The target is a SAM-dependent methyltransferase from Actinomycetes.

Target sequence: MTADGTPSGLDDVIRGDVPHSARIYNYWLGGKDNFEIDRAIGESVVQAEPEMLTMTRHNRAFLGRAVEYLVTECGIRQFLDVGTGLPTADNTHEVAQRAAPESRIVYVDNDPIVLAHARALLTSTPEGATDYLDADLREPRKVLAAAAATLDFSKPVGVILLGVLGHIAEDGDARAVIDALMDGTCAGSHLTISVNTNVVNKENMDRAAASYNEAFGRPPIYMYTPERLAAHFAGMELVDPGVVSVARWRPAGSPSGGEPPEMDAFAGVARKP

Starting minibinder sequence: MSEKKKKVEEELKELVREELEEKGVDEYKIEAALIFVGHFVKHHSYEELKNIAEFAKKDKPNVGSFLFFMVMFGPSF

A model of the two together, with the target as the first chain:
């Protein structure tokens, strides 16, 4: 117990009087695991840059649709979710287990705040399982080895890389990570990737990336093109409609309604033959 | 914290405040954002903060994007 009444140990990582990026993100996505300070900061950003929040929400909604598709149409019952971030509404395991309660999900993140929130707040169905690994995407063989405690890699696995590859500068390095992960899975496994791009509002996205890299740069972020993303699926079978902006990937909605907006978050899903 | 670092912190907070006020953000939300900036500063070197402040002056209308990226891609506190 600290002098301000904050418990020690695990709870030293979770401070309700200190703002945290993870809880602000949780707030933006409709989660309830945040404090008033996080909400106030989150609202200041929403008022200043509402379009960035919109893109973030559509990227997360894509994940929900992709996971549901993989469970219901492809029979996937196991997921390796790398760096998808904080527990929010409709987490991967919630989407998967709603459709197939026996589903098993391993989350991978090396941010201790993400892991603390996940371990404290997320639970599995009795029929399924969740696990939370402190591991680095850049060490994919260690990720696979640890995930084998929960996942059976002799059966198809859905590998999810949502918004993480943009931190890898070289295509060769990104490809090596993807190859190592997918080589560890069997035929019928699927790969899901989303990345930020600079092809819809190029000037704004390039400026945003430059601002981030100048300010933070550890690691820097790199904007994709849809063609660069598509190349990461080489050797696999892209699920229709292929690589598209996140809101346009198998959208829920009326065929007679307007097309969902195109934005600088692009994604694809592919089957390993 | 060094005197140079405190001066840069104050400069960053002023830039953030000016932009958020211009966009009509409520005072209590501005104050929360400034607290967030203060915690961000604690985890960065003077040279990093100096570069950030100089960049923010040049790209002032994008302070909201700056705060957004601090949340999305900044280091954990």
């Amino acid at each position: 117990m600290t002098a301000d009444g904050t418990p020690s140990g695990l709870d030293d990582v979770i401070r309700g009087d200190v703002p945290h990026s993870a809880r602000i993100y949780n707030y933006w996505l409709g989660g309830k695991d945040n404090f008033e300070i996080d909400r106030a900061i989150g609202e200041s950003v929403v008022q200043a840059e509402p379009e960035m929040l919109t893109m973030t929400r559509h990227n997360r909604a894509f994940l929900g649709r992709a996971v549901e598709y993989l469970v219901t149409e492809c029979g996937i019952r196991q997921f390796l979710d790398v760096g998808t971030g904080l527990p929010t509404a409709d987490n991967t395991h919630e989407v998967a287990q709603r459709a197939a309660p026996e589903s098993r999900i391993v989350y991978v993140d090396n941010d201790p705040i993400v892991l603390a929130h996940a371990r404290a707040l997320l639970t599995s169905t009795p029929e399924g399982a969740t696990d939370y690994l402190d591991a680095d995407l850049r060490e994919p063989r260690k990720v696979l080895a640890a995930a084998a405690a929960t996942l059976d890699f002799s059966k198809p696995v859905g590998v999810i890389l949502l918004g993480v590859l943009g931190h890898i500068a070289e295509d060769g390095d990104a490809r090596a990570v993807i190859d190592a992960l997918m080589d560890g899975t069997c035929a019928g496994s699927h790969l899901t990737i989303s990345v930020n791009t600079n092809v819809v509002n190029k000037e704004n996205m390039d400026r945003a990336a430059a601002s981030y890299n100048e300010a933070f740069g550890r690691p820097p972020i790199y904007m994709y093109t849809p063609e660069r993303l598509a190349a990461h699926f080489a050797g696999m079978e892209l699920v229709d409609p292929g690589v598209v902006s996140v809101a346009r990937w198998r959208p829920a909605g009326s065929p007679s309604g307007g097309e969902p907006p195109e934005m600088d978050a692009f994604a694809g899903v592919a089957r390993k033959p | 914290m060094s005197e140079k670092k405190k001066k840069v912190e104050e400069e960053l907070k002023e830039l953030v405040r000016e932009e958020l006020e211009e966009k009509g953000v409520d005072e209590y939300k501005i104050e929360a954002a400034l607290i967030f900036v203060g915690h961000f500063v604690k985890h960065h070197s003077y040279e990093e903060l100096k570069n950030i402040a100089e960049f923010a002056k040049k790209d002032k209308p994008n302070v909201g994007s700056f705060l957004f990226f601090m949340v999305m891609f900044g280091p954990s506190f």

All structures and binding effects described here are computed, not measured.

## Candidate 1: Phe36 and Phe68

Swapping the binder's Phe36 to Asn in helix 2 and Phe68 to Asn in helix 4 lowers predicted affinity. Neither version docks convincingly, so contacts cannot explain why, though losing two aromatic rings may leave less nonpolar surface to bury. The starting design remains the parent, the best design so far.

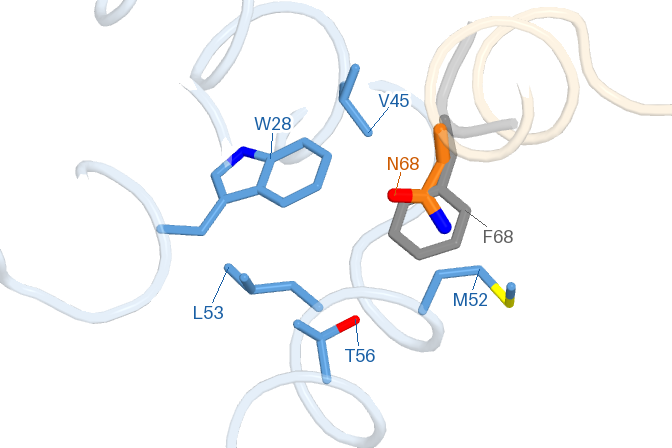
Binder Phe68 to Asn, with the old side chain gray, the new one orange, and target residues including Trp28, Val45 and Met52 blue. Each close-up shows one of several predicted models, with close polar atoms joined by dashes; the text follows the consensus of the predictions, so the two can differ.

## Candidate 2: Leu67

Leu67 to Pro scores below the parent and is dropped. Again there is no reliable placement to inspect. Proline lacks the backbone hydrogen bond donor that a helix uses, so it may distort helix 4.

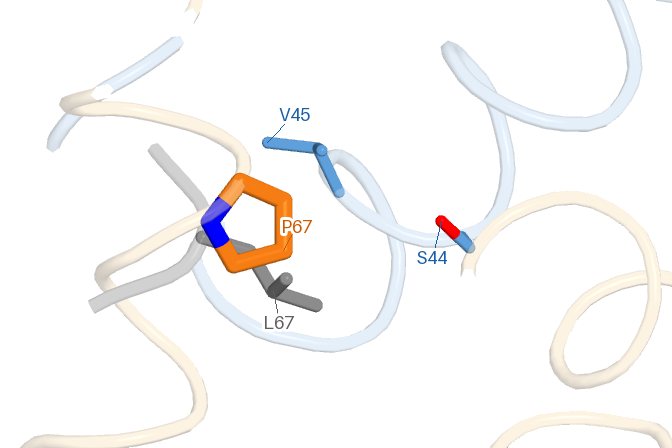
Leu67 to Pro, with target Ser44 and Val45.

## Candidate 3: Asn51 and Asn62

Asn51 to Arg and Asn62 to Met together rank higher, giving a new parent. The binder now has a well-defined placement. Met62, in helix 4, lies against target Arg207, Ala208 and Ser211, while Arg51, in helix 3, only grazes target Glu214. Flexible, nonpolar methionine plausibly fits that helical surface better than asparagine, but neither swap is tested alone.

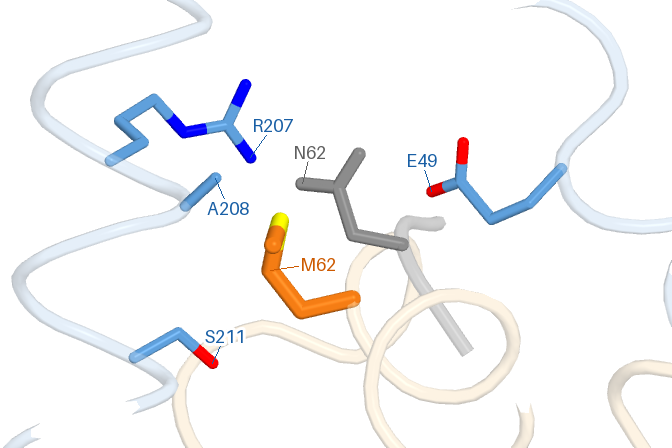
Asn62 to Met, with target Arg207, Ala208 and Ser211.

## Candidate 4: Ser65

Ser65 to Phe, in helix 4, is predicted to stabilize the complex and is kept. Serine's hydrogen bond to target Glu49 gives way to a ring touching target Glu49, Met52, Asn204, Arg207, Ala208 and Ser211. Filling this space between target helices seems worth more than the hydrogen bond. Elsewhere, binder Phe77 reaches target Pro19 and His20, while binder Glu48 loses its salt bridge to target Arg218.

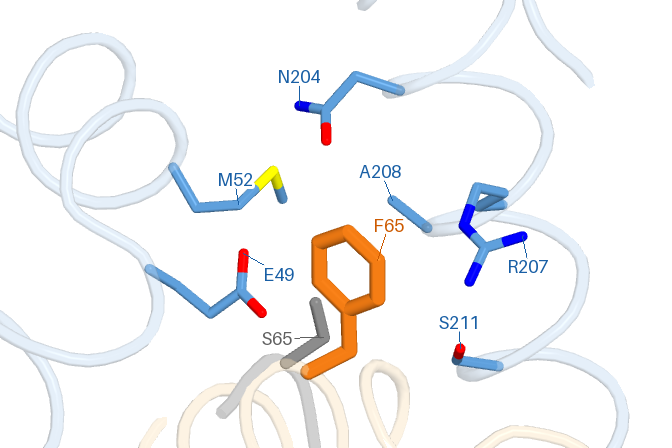
Ser65 to Phe, with target Glu49, Met52 and Ala208.

## Candidate 5: Phe65

With Phe65 to Gly, predicted affinity is lower. The ring's packing disappears, and a backbone hydrogen bond to target Glu49 takes its place. Binder His39 gains contact with target Val18, apparently too little to offset the emptied space and glycine's tendency to loosen helices. Phe65 stays.

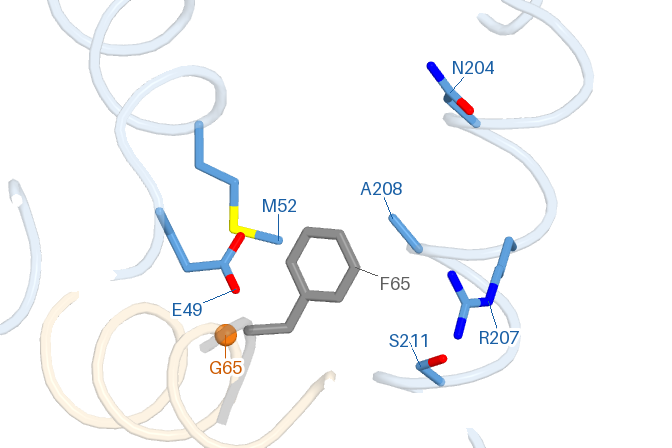
Phe65 to Gly, with target Glu49, Met52 and Ala208.

## Candidate 6: Lys29 and Phe66

Combining Lys29 to Glu with Phe66 to Leu scores above the parent, and both carry forward. In helix 2, residue 29 still rests on target Ala40 and Glu43, but trades a backbone hydrogen bond with target Ser44 for a hydrogen bond to Gln47. In helix 4, Leu66 meets target Phe216, whereas Phe66 had no consistent partner.

Binder Ala32 also gains target Ile41, and binder Phe77 leaves target Pro19 and His20. Either swap could be responsible for the gain.

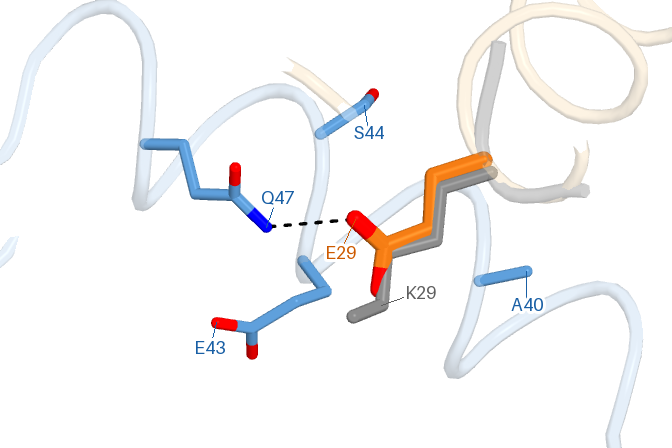
Lys29 to Glu, with target Ala40, Glu43, Ser44 and Gln47.

## Candidate 7: Ala32

Ala32 to Glu ranks far lower and is discarded. The parent's alanine, in helix 2, nestles against target Ala40 and Ile41, whereas this candidate cannot be placed reliably. That nonpolar patch probably has neither room for a longer side chain nor a partner for its charge.

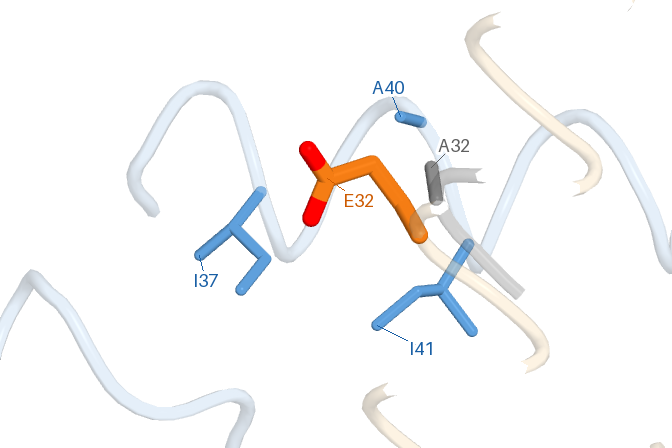
Ala32 to Glu, with target Ile37, Ala40 and Ile41.

## Candidate 8: Met72 and Ser76

Two helix 4 swaps, Met72 to Phe and Ser76 to Tyr, are together predicted to destabilize the complex. Phe72 touches target Tyr25 and Trp28, just as methionine does. Tyr76 merely brushes target Asp111, where serine makes no lasting contact. The added bulk gains little, but the contacts do not reveal which swap costs more. Neither is kept.

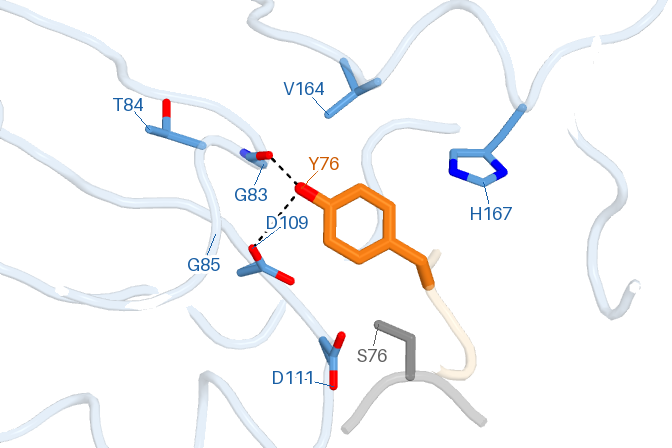
Ser76 to Tyr, with target Asp109, Asp111 and His167, and the parent overlaid on the new pose.

## Candidate 9: Leu66 and Phe77

Leu66 to Ser with Phe77 to Met scores far below the parent, which stands. No dependable binding arrangement remains. In the parent, Leu66 contacts target Phe216 while the terminal Phe77 has no stable partner, so losing leucine's nonpolar contact is the likelier cause, though it is not isolated.

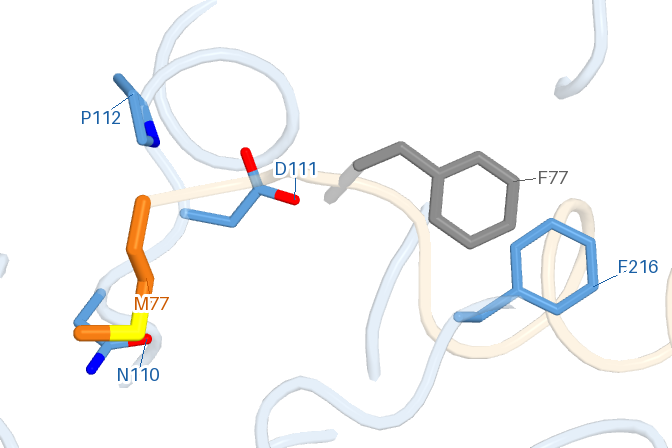
Phe77 to Met, overlaid on the parent's pose, with target Asp111, Pro112 and Phe216.

## Candidate 10: Met62

Met62 to Leu ranks lower, so methionine stays. In this parent, Met62 only skims target Arg207 and Ser211; leucine sits more firmly on Arg207 but loses Ser211. These contacts do not clearly explain the drop, though an unbranched chain may adapt better here.

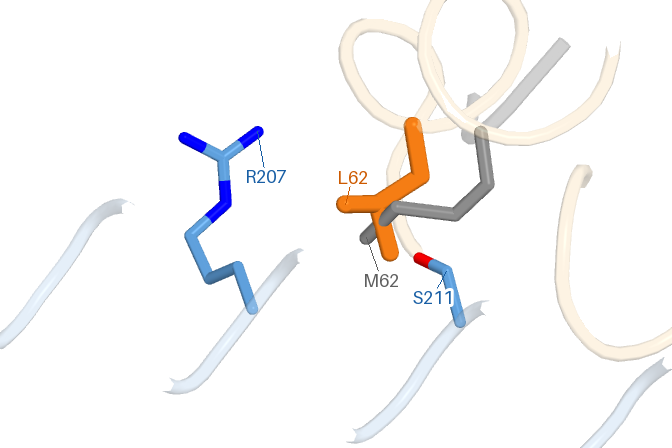
Met62 to Leu, with target Arg207 and Ser211.

## Candidate 11: Ile35 and Leu66

Predicted affinity after Ile35 to Gly and Leu66 to Asp is much lower, and both are rejected. The parent sets Ile35 against target Pro19 and Leu66 against target Phe216, while this candidate's placement is uncertain. Glycine may weaken helix 2, and aspartate would bring charge beside an aromatic ring. Either could contribute.

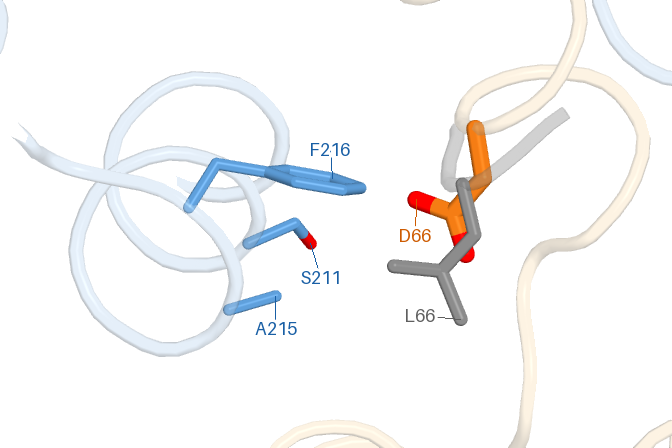
Leu66 to Asp, overlaid on the parent's pose, with target Ser211, Ala215 and Phe216.

## Candidate 12: Glu48

Glu48 to Leu, in helix 3, scores about level with the parent and is not adopted. Leucine reaches target Phe216, where glutamate has no regular contact. Binder Glu29 gains target Ser44 but loses its hydrogen bond to Gln47, binder Ile35 gains target Ile37, and binder Phe65 loses target Arg207. The gains and losses may cancel.

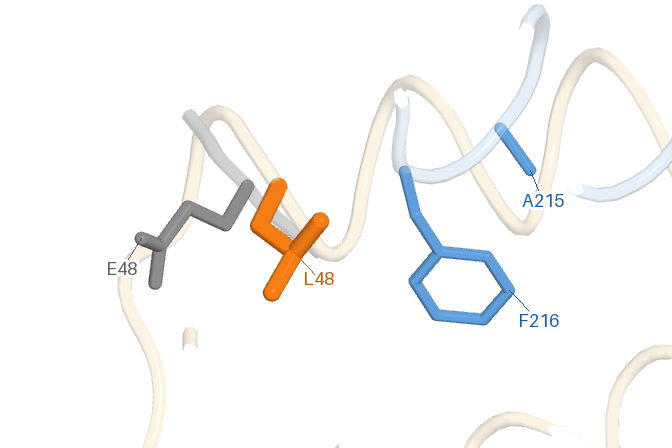
Glu48 to Leu, with target Ala215 and Phe216.

## Candidate 13: Glu48 and Phe55

Pairing Glu48 to Leu with Phe55 to Ala ranks far higher, and this candidate becomes the parent. Leu48 again meets target Phe216. Further along helix 3, Ala55 keeps phenylalanine's contact with target Glu214 but gives up Ser211. Since Leu48 alone changes little, the alanine makes the difference, at least alongside Leu48.

Removing the ring may let the binder settle differently. Binder Val25 and Glu29 gain target Ala48 and Ser44, respectively, and binder Asp26 makes a backbone hydrogen bond to target Gln47. Meanwhile, binder Lys23 and Glu29 lose hydrogen bonds, and binder Ile35 leaves target Pro19.

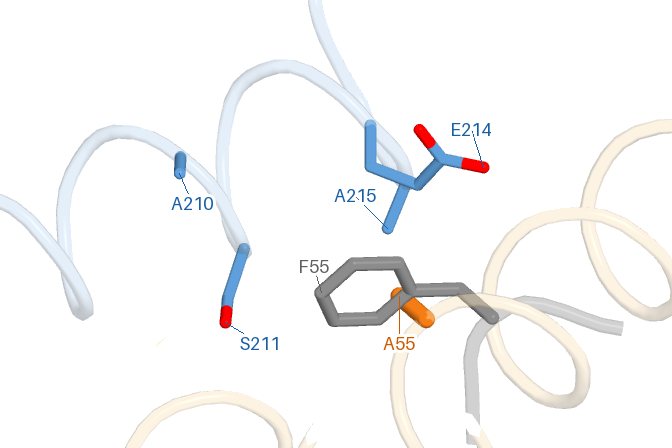
Phe55 to Ala, with target Ser211, Glu214 and Ala215.

## Candidate 14: Ile52 and Pro61

Ile52 to Gln plus Pro61 to Ala is predicted to destabilize the complex greatly, so the parent is retained. Local contacts do not explain this: residue 52 still lies on target Ala215 and Phe216, and residue 61 still grazes target Glu49 and Arg207. Polar glutamine may suit its nonpolar neighbors poorly. Elsewhere, new hydrogen bonds form, but binder Lys23 loses its salt bridge to target Glu49, and binder Val25 leaves target Ala48.

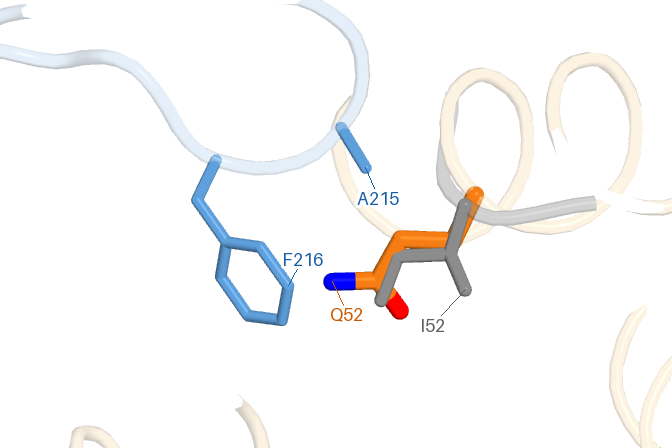
Ile52 to Gln, with target Ala215 and Phe216.

## Candidate 15: Phe65 and Leu66

With Phe65 to His and Leu66 to Glu, the design scores far below the parent and is set aside. The parent's Phe65 covers target Glu49, Met52 and Ala208, and its Leu66 now rests on target Ser211. Making both more polar leaves no trustworthy docking, perhaps because burying them means stripping away tightly held water.

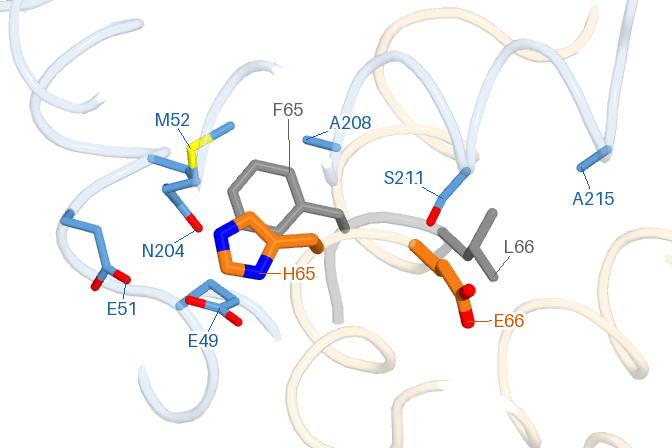
Phe65 to His and Leu66 to Glu, with target Glu49, Met52, Ala208 and Ser211.

## Candidate 16: Pro61 and Val71

Pro61 to Trp and Val71 to Leu, both in helix 4, sharply lower predicted affinity and are dropped. Tryptophan leans on target Arg207, which proline hardly reaches. Val71 makes a backbone hydrogen bond to target Ser21 and touches Ser21, Ile24 and Trp28; leucine keeps only Trp28 and shifts to target Ile41 and Val45. Binder Lys23 again loses its salt bridge. Either larger side chain might displace the binder.

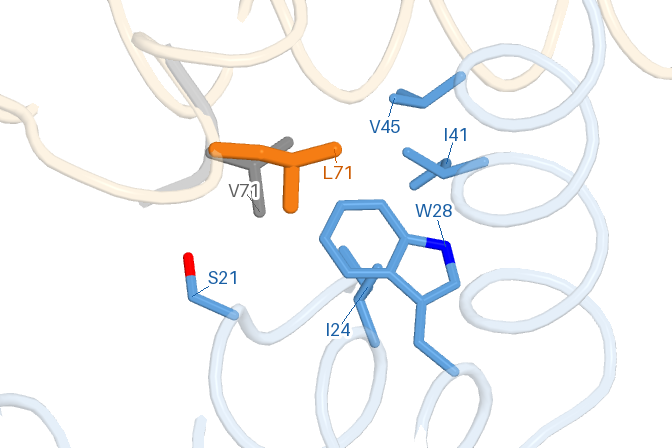
Val71 to Leu, with target Ser21, Ile24, Trp28, Ile41 and Val45.

## The final design

Candidate 13 is the best overall, ranking far higher than the start with a confidently predicted interface. It carries Lys29 to Glu, Glu48 to Leu, Asn51 to Arg, Phe55 to Ala, Asn62 to Met, Ser65 to Phe and Phe66 to Leu.

Final sequence: MSEKKKKVEEELKELVREELEEKGVDEYEIEAALIFVGHFVKHHSYELLKRIAEAAKKDKPMVGFLLFFMVMFGPSF

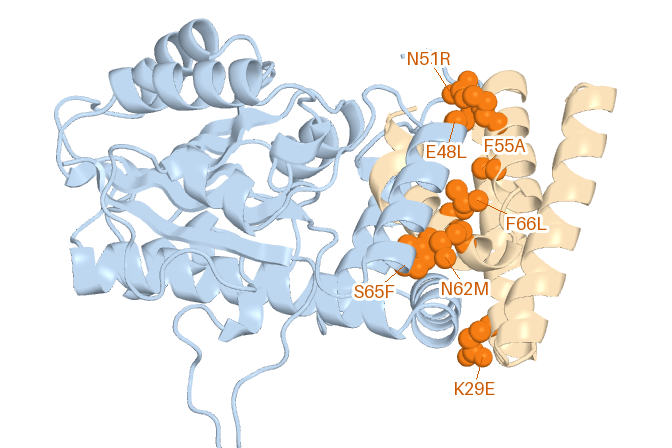
The final complex, with the target pale blue, the binder pale orange, and side chains that differ from the start as orange spheres.

## What this target wants

The predictions favor a nonpolar face on binder helix 4, with flexible methionine at 62, phenylalanine at 65 and leucine at 66. Binder Phe68, Val71 and Met72 gather around target Trp28, while binder Phe69 and Phe73 meet target Tyr212.

On the flanking helices, they favor small side chains at binder positions 32 and 55, and probably a nonpolar one at 52, facing target Phe216. Binder Phe36 covers target Pro19, Ile24 and Ile41. Modelled salt bridges join binder Lys23, Lys58 and Asp59 to target Glu49, Glu214 and Arg207, respectively, though no swap tests them directly.

The predictions argue against glutamate at binder position 32, proline at 67 and removing the ring at 65. Less certainly, because the swaps come in pairs, they also disfavor polar residues at 36, 52, 66 and 68, and extra bulk at 61, 71, 72 and 76.